# Fitting a nanobody to a pullulanase surface

How can a few protein loops grip a surface that mixes acidic side chains with oily ones? Covering hydrophobic groups is favorable, but taking water away from a carboxylate is costly unless a polar partner replaces it. Here the target is a Paenibacillaceae pullulanase, possibly just one domain of it, and the binder is a 118-residue nanobody.

Target sequence: MFTITEFEVNKIKDPFGIVIGDRYEFRLDLDIEEDDELYTESGVYVRVIFRVDGEESSVVKYELHERGSGNYLDFDLEEEEEQFIESFCKENFSKWNQ

Starting binder: QVQLQESGGGLVQAGGSLRLSCAASGTGFVINNMGWYRQAPGKEREFVATITYVRKTDYADSVKGRFTISRDNAKNTVYLQMNSLKPEDTAVYYCAVSPGLKSTNWYWGQGTQVTVSS

Here is the predicted structure of the unmutated complex.
Amino acid sequence: MFTITEFEVNKIKDPFGIVIGDRYEFRLDLDIEEDDELYTESGVYVRVIFRVDGEESSVVKYELHERGSGNYLDFDLEEEEEQFIESFCKENFSKWNQ
Amino acid sequence: QVQLQESGGGLVQAGGSLRLSCAASGTGFVINNMGWYRQAPGKEREFVATITYVRKTDYADSVKGRFTISRDNAKNTVYLQMNSLKPEDTAVYYCAVSPGLKSTNWYWGQGTQVTVSS
């Protein structure tokens, strides 16, 4: 079980105009309790690709990574965790680094 | 240092309404769980209502239909709208927050007195 401590968000460029809507790349740094199966001493972050098209938005994909090494972690988030991530992105995508 | 500031308590006649607020600051983390608990004189603290970051709510049976919990994620603030108040609702109401969905680490406010007169 986790929460988010820091994040970065960047708007993904679409120079050819191929993708409908806007896409954002989030990096979410997690605080994970030591008894959670996701826990590592180095820490974990989530990379999220988030799509916004008018009032509709959704997570396109997410990847878990070990901090420091950057190694991909082959874990699936639970449904509640996915909903938390999606809601966080929905409320924060406008804060992208411009 | 997590700091919780409750407000909105007071004296009200039975059948009346109050709106409690609790603003959280100094957390350093996204607050997933926010809630309200209450303690009447001579009784143990009891659950009233909780709300998650995605606004999933849960209520004690004794307050369902009368109380409504809500939150403003931008302001890190939780609210409790209390309608149709009864003398048995008289208690100190405590704001409580927790980082994770199932976290055992709860942070508590100082409490605000609600007194319902007949």

All structures and binding effects below are predicted by computer, with none measured in a laboratory. Numbering is sequential along each chain and follows no antibody scheme. Each round modifies the incumbent, the best design so far. The starting binder has no reliably modelled position on the target.

## The binder's CDR loops

Q: Round 1 makes Y53->V and V54->A in CDR2. What happens?

A: The variant is predicted to bind more weakly and is dropped. Both side chains shrink, but neither design docks convincingly, so contacts cannot explain the result.

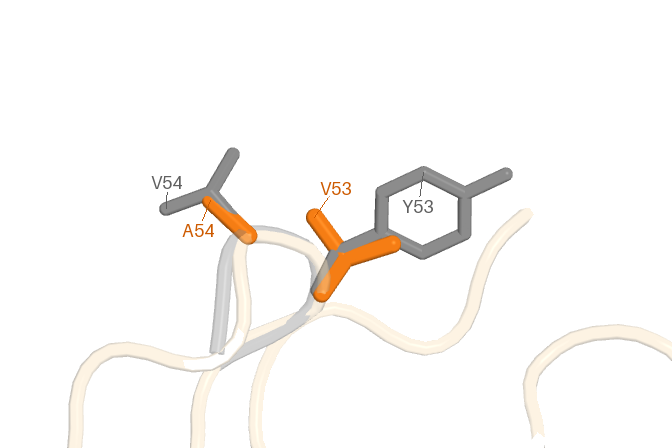
Y53->V and V54->A, with the old binder laid onto the new pose; old side chains are gray, new ones orange and target residues blue, though none is close enough to draw here. Each close-up shows one of several predicted models, with close polar atoms joined by dashes; the discussion ignores those that don't recur across predictions.

Q: Round 2 tries V30->Q and N32->L in CDR1. How do they fare?

A: Predicted affinity is lower, and the starting design stays. A hydrophobic and a polar position trade character, with no trustworthy interface to interpret.

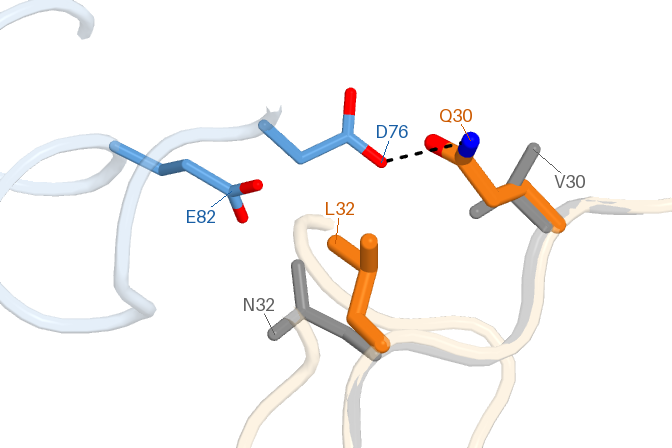
V30->Q and N32->L with target D76 and E82, the old binder laid onto the new pose.

Q: What follows from Y53->P in CDR2 and G100->A in CDR3 in round 3?

A: The pair is predicted to weaken binding and is discarded. Both substitutions restrict the backbone, but the docking remains too uncertain to suggest a cause.

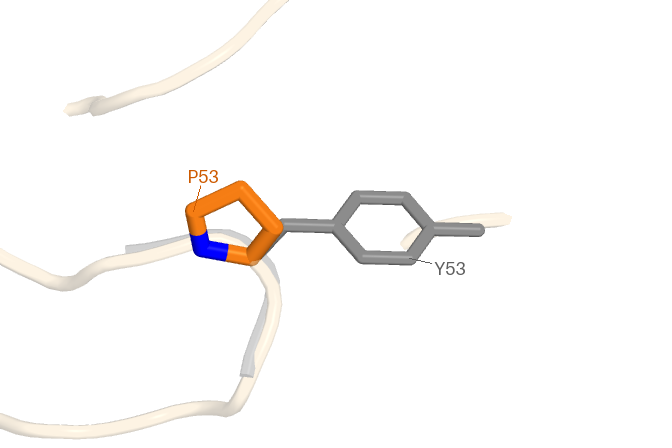
Y53->P, with the old binder laid onto the new pose and no target residue near enough to draw.

Q: Round 4 combines G28->K in CDR1 with L101->P in CDR3. What results?

A: Predicted affinity is lower again, so neither is kept. The variant adds a charge and stiffens a loop, yet still finds no definite placement.

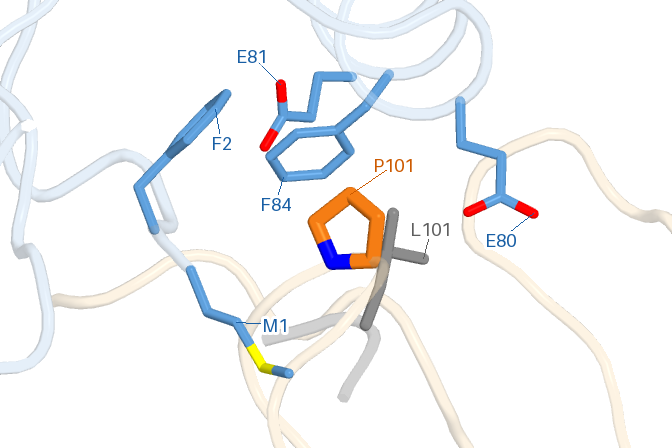
L101->P with target M1, F2, E80, E81 and F84.

Q: What does G100->Y do by itself in round 5?

A: It is predicted to strengthen binding greatly, and the variant becomes the incumbent. A credible pose appears, with binder Y100 lying against target M1, F2, T3 and E33 and hydrogen-bonding to target D31. Tyrosine probably suits this spot because it supplies both a broad ring to cover the strands and a hydroxyl to meet a carboxylate.

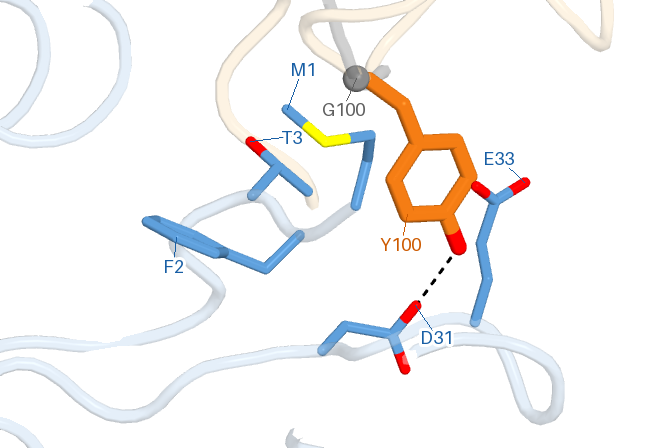
G100->Y with target M1, F2, T3, D31 and E33.

Q: Round 6 tries Y100->Q. How does glutamine compare?

A: It is predicted to diminish binding, so tyrosine stays. Glutamine still touches target M1, F2 and E33, but loses target T3 and the hydrogen bond to D31. Binder L101 also loses contact with target F84. Polarity alone seems a poor replacement for the ring's shape and reach.

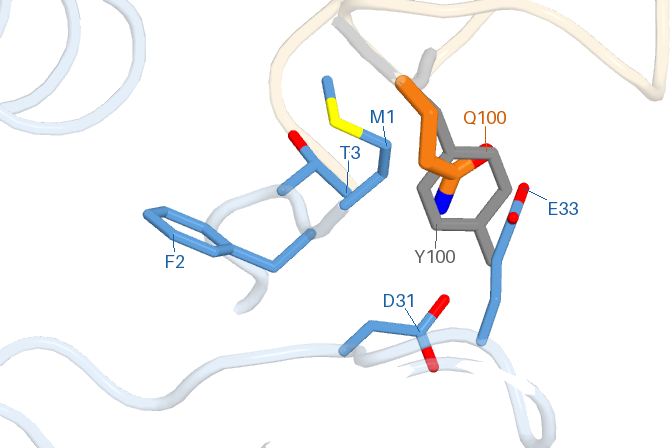
Y100->Q with target M1, F2, T3, D31 and E33.

## CDR1 beside the target's strand and helix

Q: Round 7 pairs N32->S with N105->Y in CDR3. What is the effect?

A: This design is predicted to bind more weakly and is set aside. Binder N32 hydrogen-bonds to target T3 and rests against F84, whereas the shorter serine only grazes them. Binder N105 brushes target E33, and its replacement finds no lasting partner. Binder K102 gains a salt bridge to target E78, while binder T104 loses its hydrogen bond to target E33. Either substitution could be responsible.

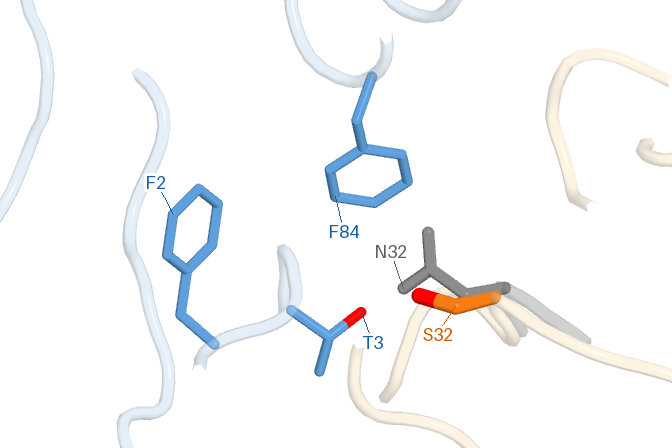
N32->S with target F2, T3 and F84.

Q: What comes of V30->F in round 8?

A: Predicted affinity is far lower, and valine is retained. The backbone of binder V30 hydrogen-bonds to target T3 and the backbone of I4, while its side chain nestles against target I4, F84 and F88. With phenylalanine, the pose is no longer reliable. The larger ring may crowd this hydrophobic patch and pry the backbones apart.

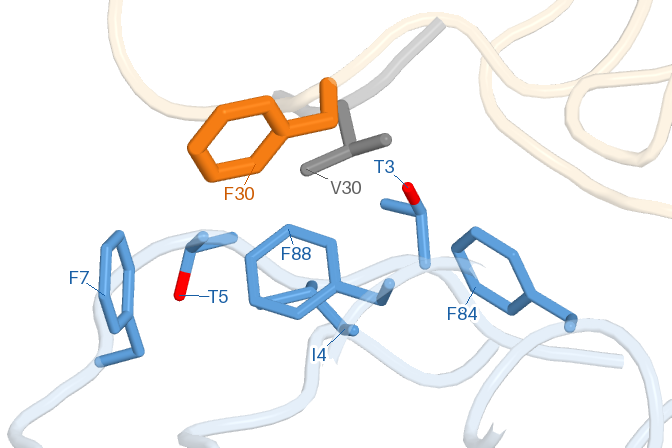
V30->F with target T3, I4, T5, F7, F84 and F88.

## CDR2 and CDR3 across the site

Q: Round 9 introduces Y53->S and L101->F. How does binding respond?

A: The pair is predicted to weaken binding sharply and is rejected. In the incumbent, binder Y53 covers target F84, S87 and F88 on the helix, and binder L101 meets target M1, E80, E81 and F84. The variant has no dependable pose. Losing one ring or having to accommodate another could each explain that.

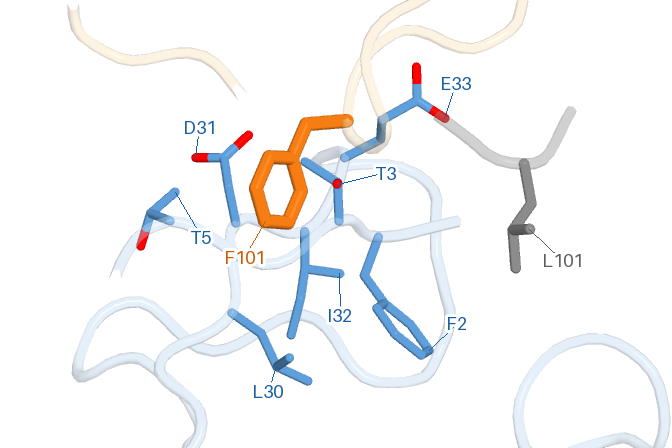
L101->F with target F2, T3, D31 and E33 among the residues drawn, the variant laid onto the earlier pose.

Q: What about Y53->R with T104->G in round 10?

A: The variant is predicted to bind much more weakly, leaving the incumbent in place. Convincing docking disappears. Arginine may be a poor match for the two target phenylalanines, but the substitution at binder T104 also removes a side chain from a residue that hydrogen-bonds to target E33.

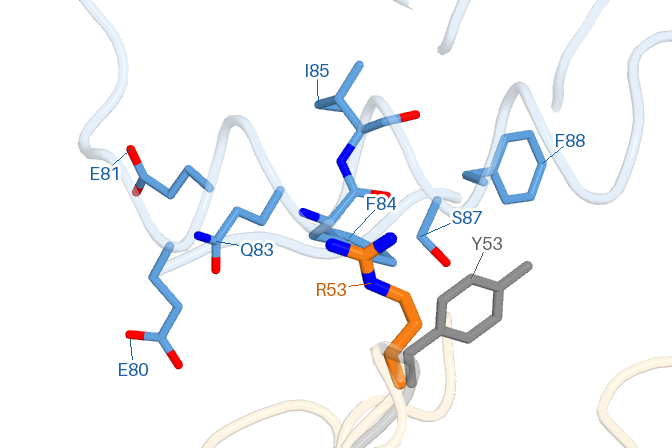
Y53->R with the target helix around F84, S87 and F88, the variant laid onto the earlier pose.

Q: Round 11 makes Y100->R alone. What does it do?

A: Arginine is predicted to diminish binding severely and is not kept. Although acidic target D31 and E33 lie nearby, no stable placement replaces the tyrosine's contacts. Shape appears to matter more here than opposite charge.

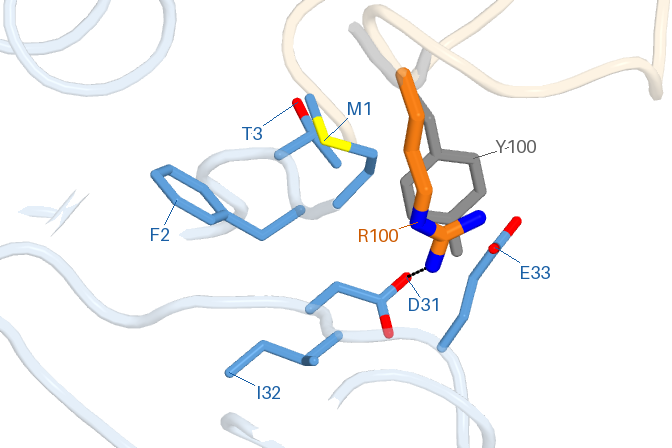
Y100->R with target M1, F2, T3, D31, I32 and E33.

Q: How do Y53->L and K102->Y perform in round 12?

A: Predicted affinity is much lower, and the incumbent stands. Leucine keeps binder position 53 hydrophobic but lacks the flat ring, while tyrosine replaces a lysine that touches target M1. The pose becomes uncertain, and the two effects cannot be separated.

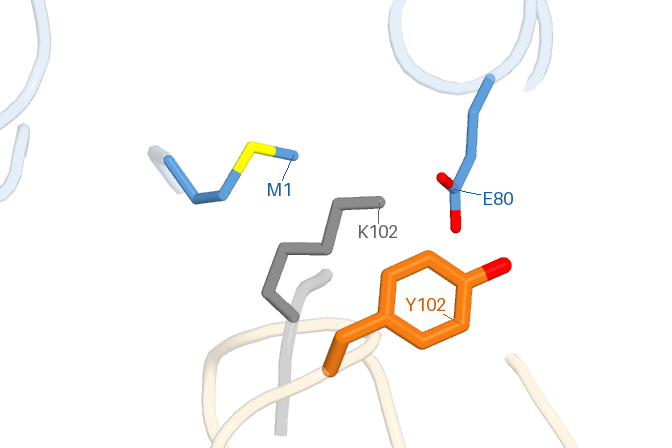
K102->Y with target M1 and E80, the variant laid onto the earlier pose.

## Aromatic and polar contacts around the N-terminal strand

Q: Round 13 couples F29->E in CDR1 with Y100->L. What changes?

A: Together they are predicted to weaken binding, so both are dropped. Binder F29 touches target T3 and D31; glutamate keeps the first contact but brings a like charge close to D31. Leucine retains target F2, T3 and E33, losing M1 and the D31 hydrogen bond. Binder T104 also lets go of target E33. Repulsion and lost hydrogen bonds may both contribute.

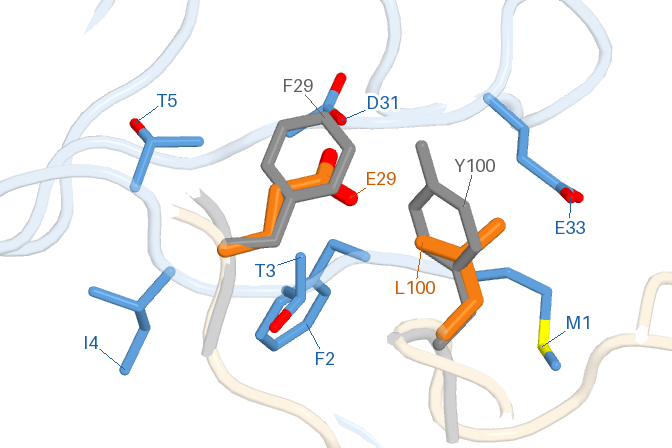
F29->E and Y100->L with target M1, F2, T3, D31 and E33 among the residues drawn.

Q: Round 14 tests N32->Y and Y53->W. What is the outcome?

A: The design is predicted to bind far more weakly and is discarded. Both original binder residues touch target F84, so enlarging them together may overcrowd that region. With no reliable pose for the variant, this remains an inference.

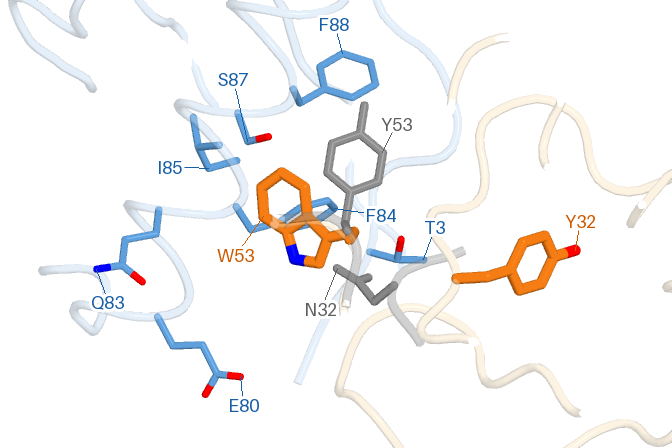
N32->Y and Y53->W with target T3, F84, S87 and F88 among the residues drawn, the variant laid onto the earlier pose.

Q: What do G28->K and L101->I bring in round 15?

A: They are predicted to boost binding, and both enter the incumbent. Where glycine skims target I4 and T5, lysine forms a salt bridge with target E6. Isoleucine keeps target E80, E81 and F84, gives up M1 and adds a backbone hydrogen bond with target F2. Binder K102 gains contacts with target E78 and E80, while binder T104 loses its bond to target E33. The added charge pairs and backbone bond may help, but neither substitution can claim the gain alone.

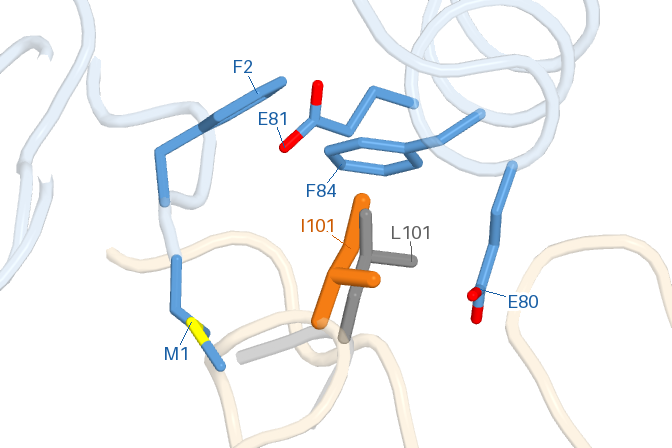
L101->I with target M1, F2, E80, E81 and F84.

Q: Round 16 makes R55->K in CDR2 and Y100->S. Where does that lead?

A: Predicted affinity is far lower, so neither is carried forward. Binder R55 forms a salt bridge with target E91, and lysine preserves that charge. Serine keeps a hydroxyl but lacks tyrosine's ring and reach, making it the likelier, though unproven, reason that the docking falls apart.

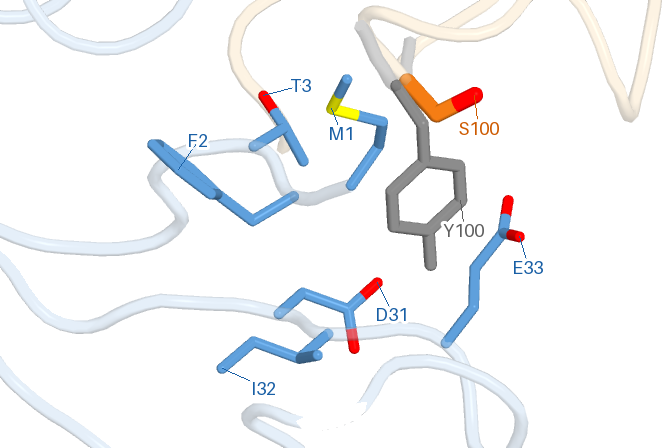
Y100->S with target M1, F2, T3, D31, I32 and E33.

Q: Round 17 applies K28->G and N32->R. How does this compare?

A: The variant is predicted to bind more tightly and becomes the incumbent. Restoring glycine gives up the salt bridge to target E6. Arginine replaces asparagine's hydrogen bond to target T3 with one to the backbone of F2, lies along T3 and F84, and forms a salt bridge with target E81. Binder P99 gains contact with target T3, while binder F29 loses target T5 and D31 and binder V54 loses target S87. Arginine's long chain and charged tip plausibly link strand to helix, although its effect is not isolated.

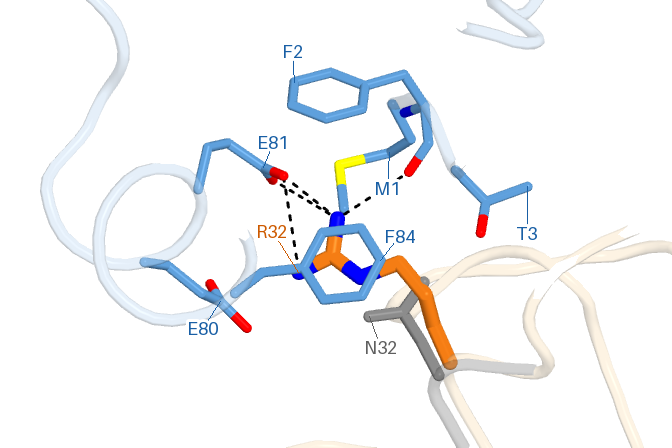
N32->R with target M1, F2, T3, E80, E81 and F84.

## What this target wants

The best design overall comes from round 17 and differs from the start by N32->R, G100->Y and L101->I. It is predicted to bind far more tightly, with moderate confidence in the modelled interface.

Final binder: QVQLQESGGGLVQAGGSLRLSCAASGTGFVIRNMGWYRQAPGKEREFVATITYVRKTDYADSVKGRFTISRDNAKNTVYLQMNSLKPEDTAVYYCAVSPYIKSTNWYWGQGTQVTVSS

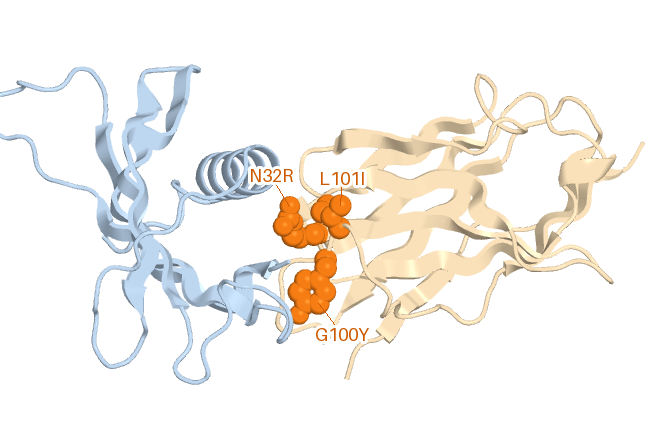
The final complex, with the target pale blue, the binder pale orange and side chains that differ from the start as orange spheres.

The predictions favor a binder that spans the target's N-terminal strand and neighboring helix. The clearest preferences, each tested alone, are tyrosine at binder position 100, covering the strand and bonding to target D31, and compact valine at binder position 30, beside target I4, F84 and F88.

With less direct support, the models favor tyrosine at binder position 53 over the helix phenylalanines and an aliphatic side chain at 101 near target M1 and E80. Binder R32 and R55 supply positive charges for target E81 and E91, and framework N73 also hydrogen-bonds to E91.

The predictions argue against phenylalanine at binder position 30 and glutamine or arginine at 100. Paired substitutions also suggest avoiding replacements for binder Y53 and negative charge near target D31. Even on this acidic surface, positive charge appears useful only where the side chain also fits.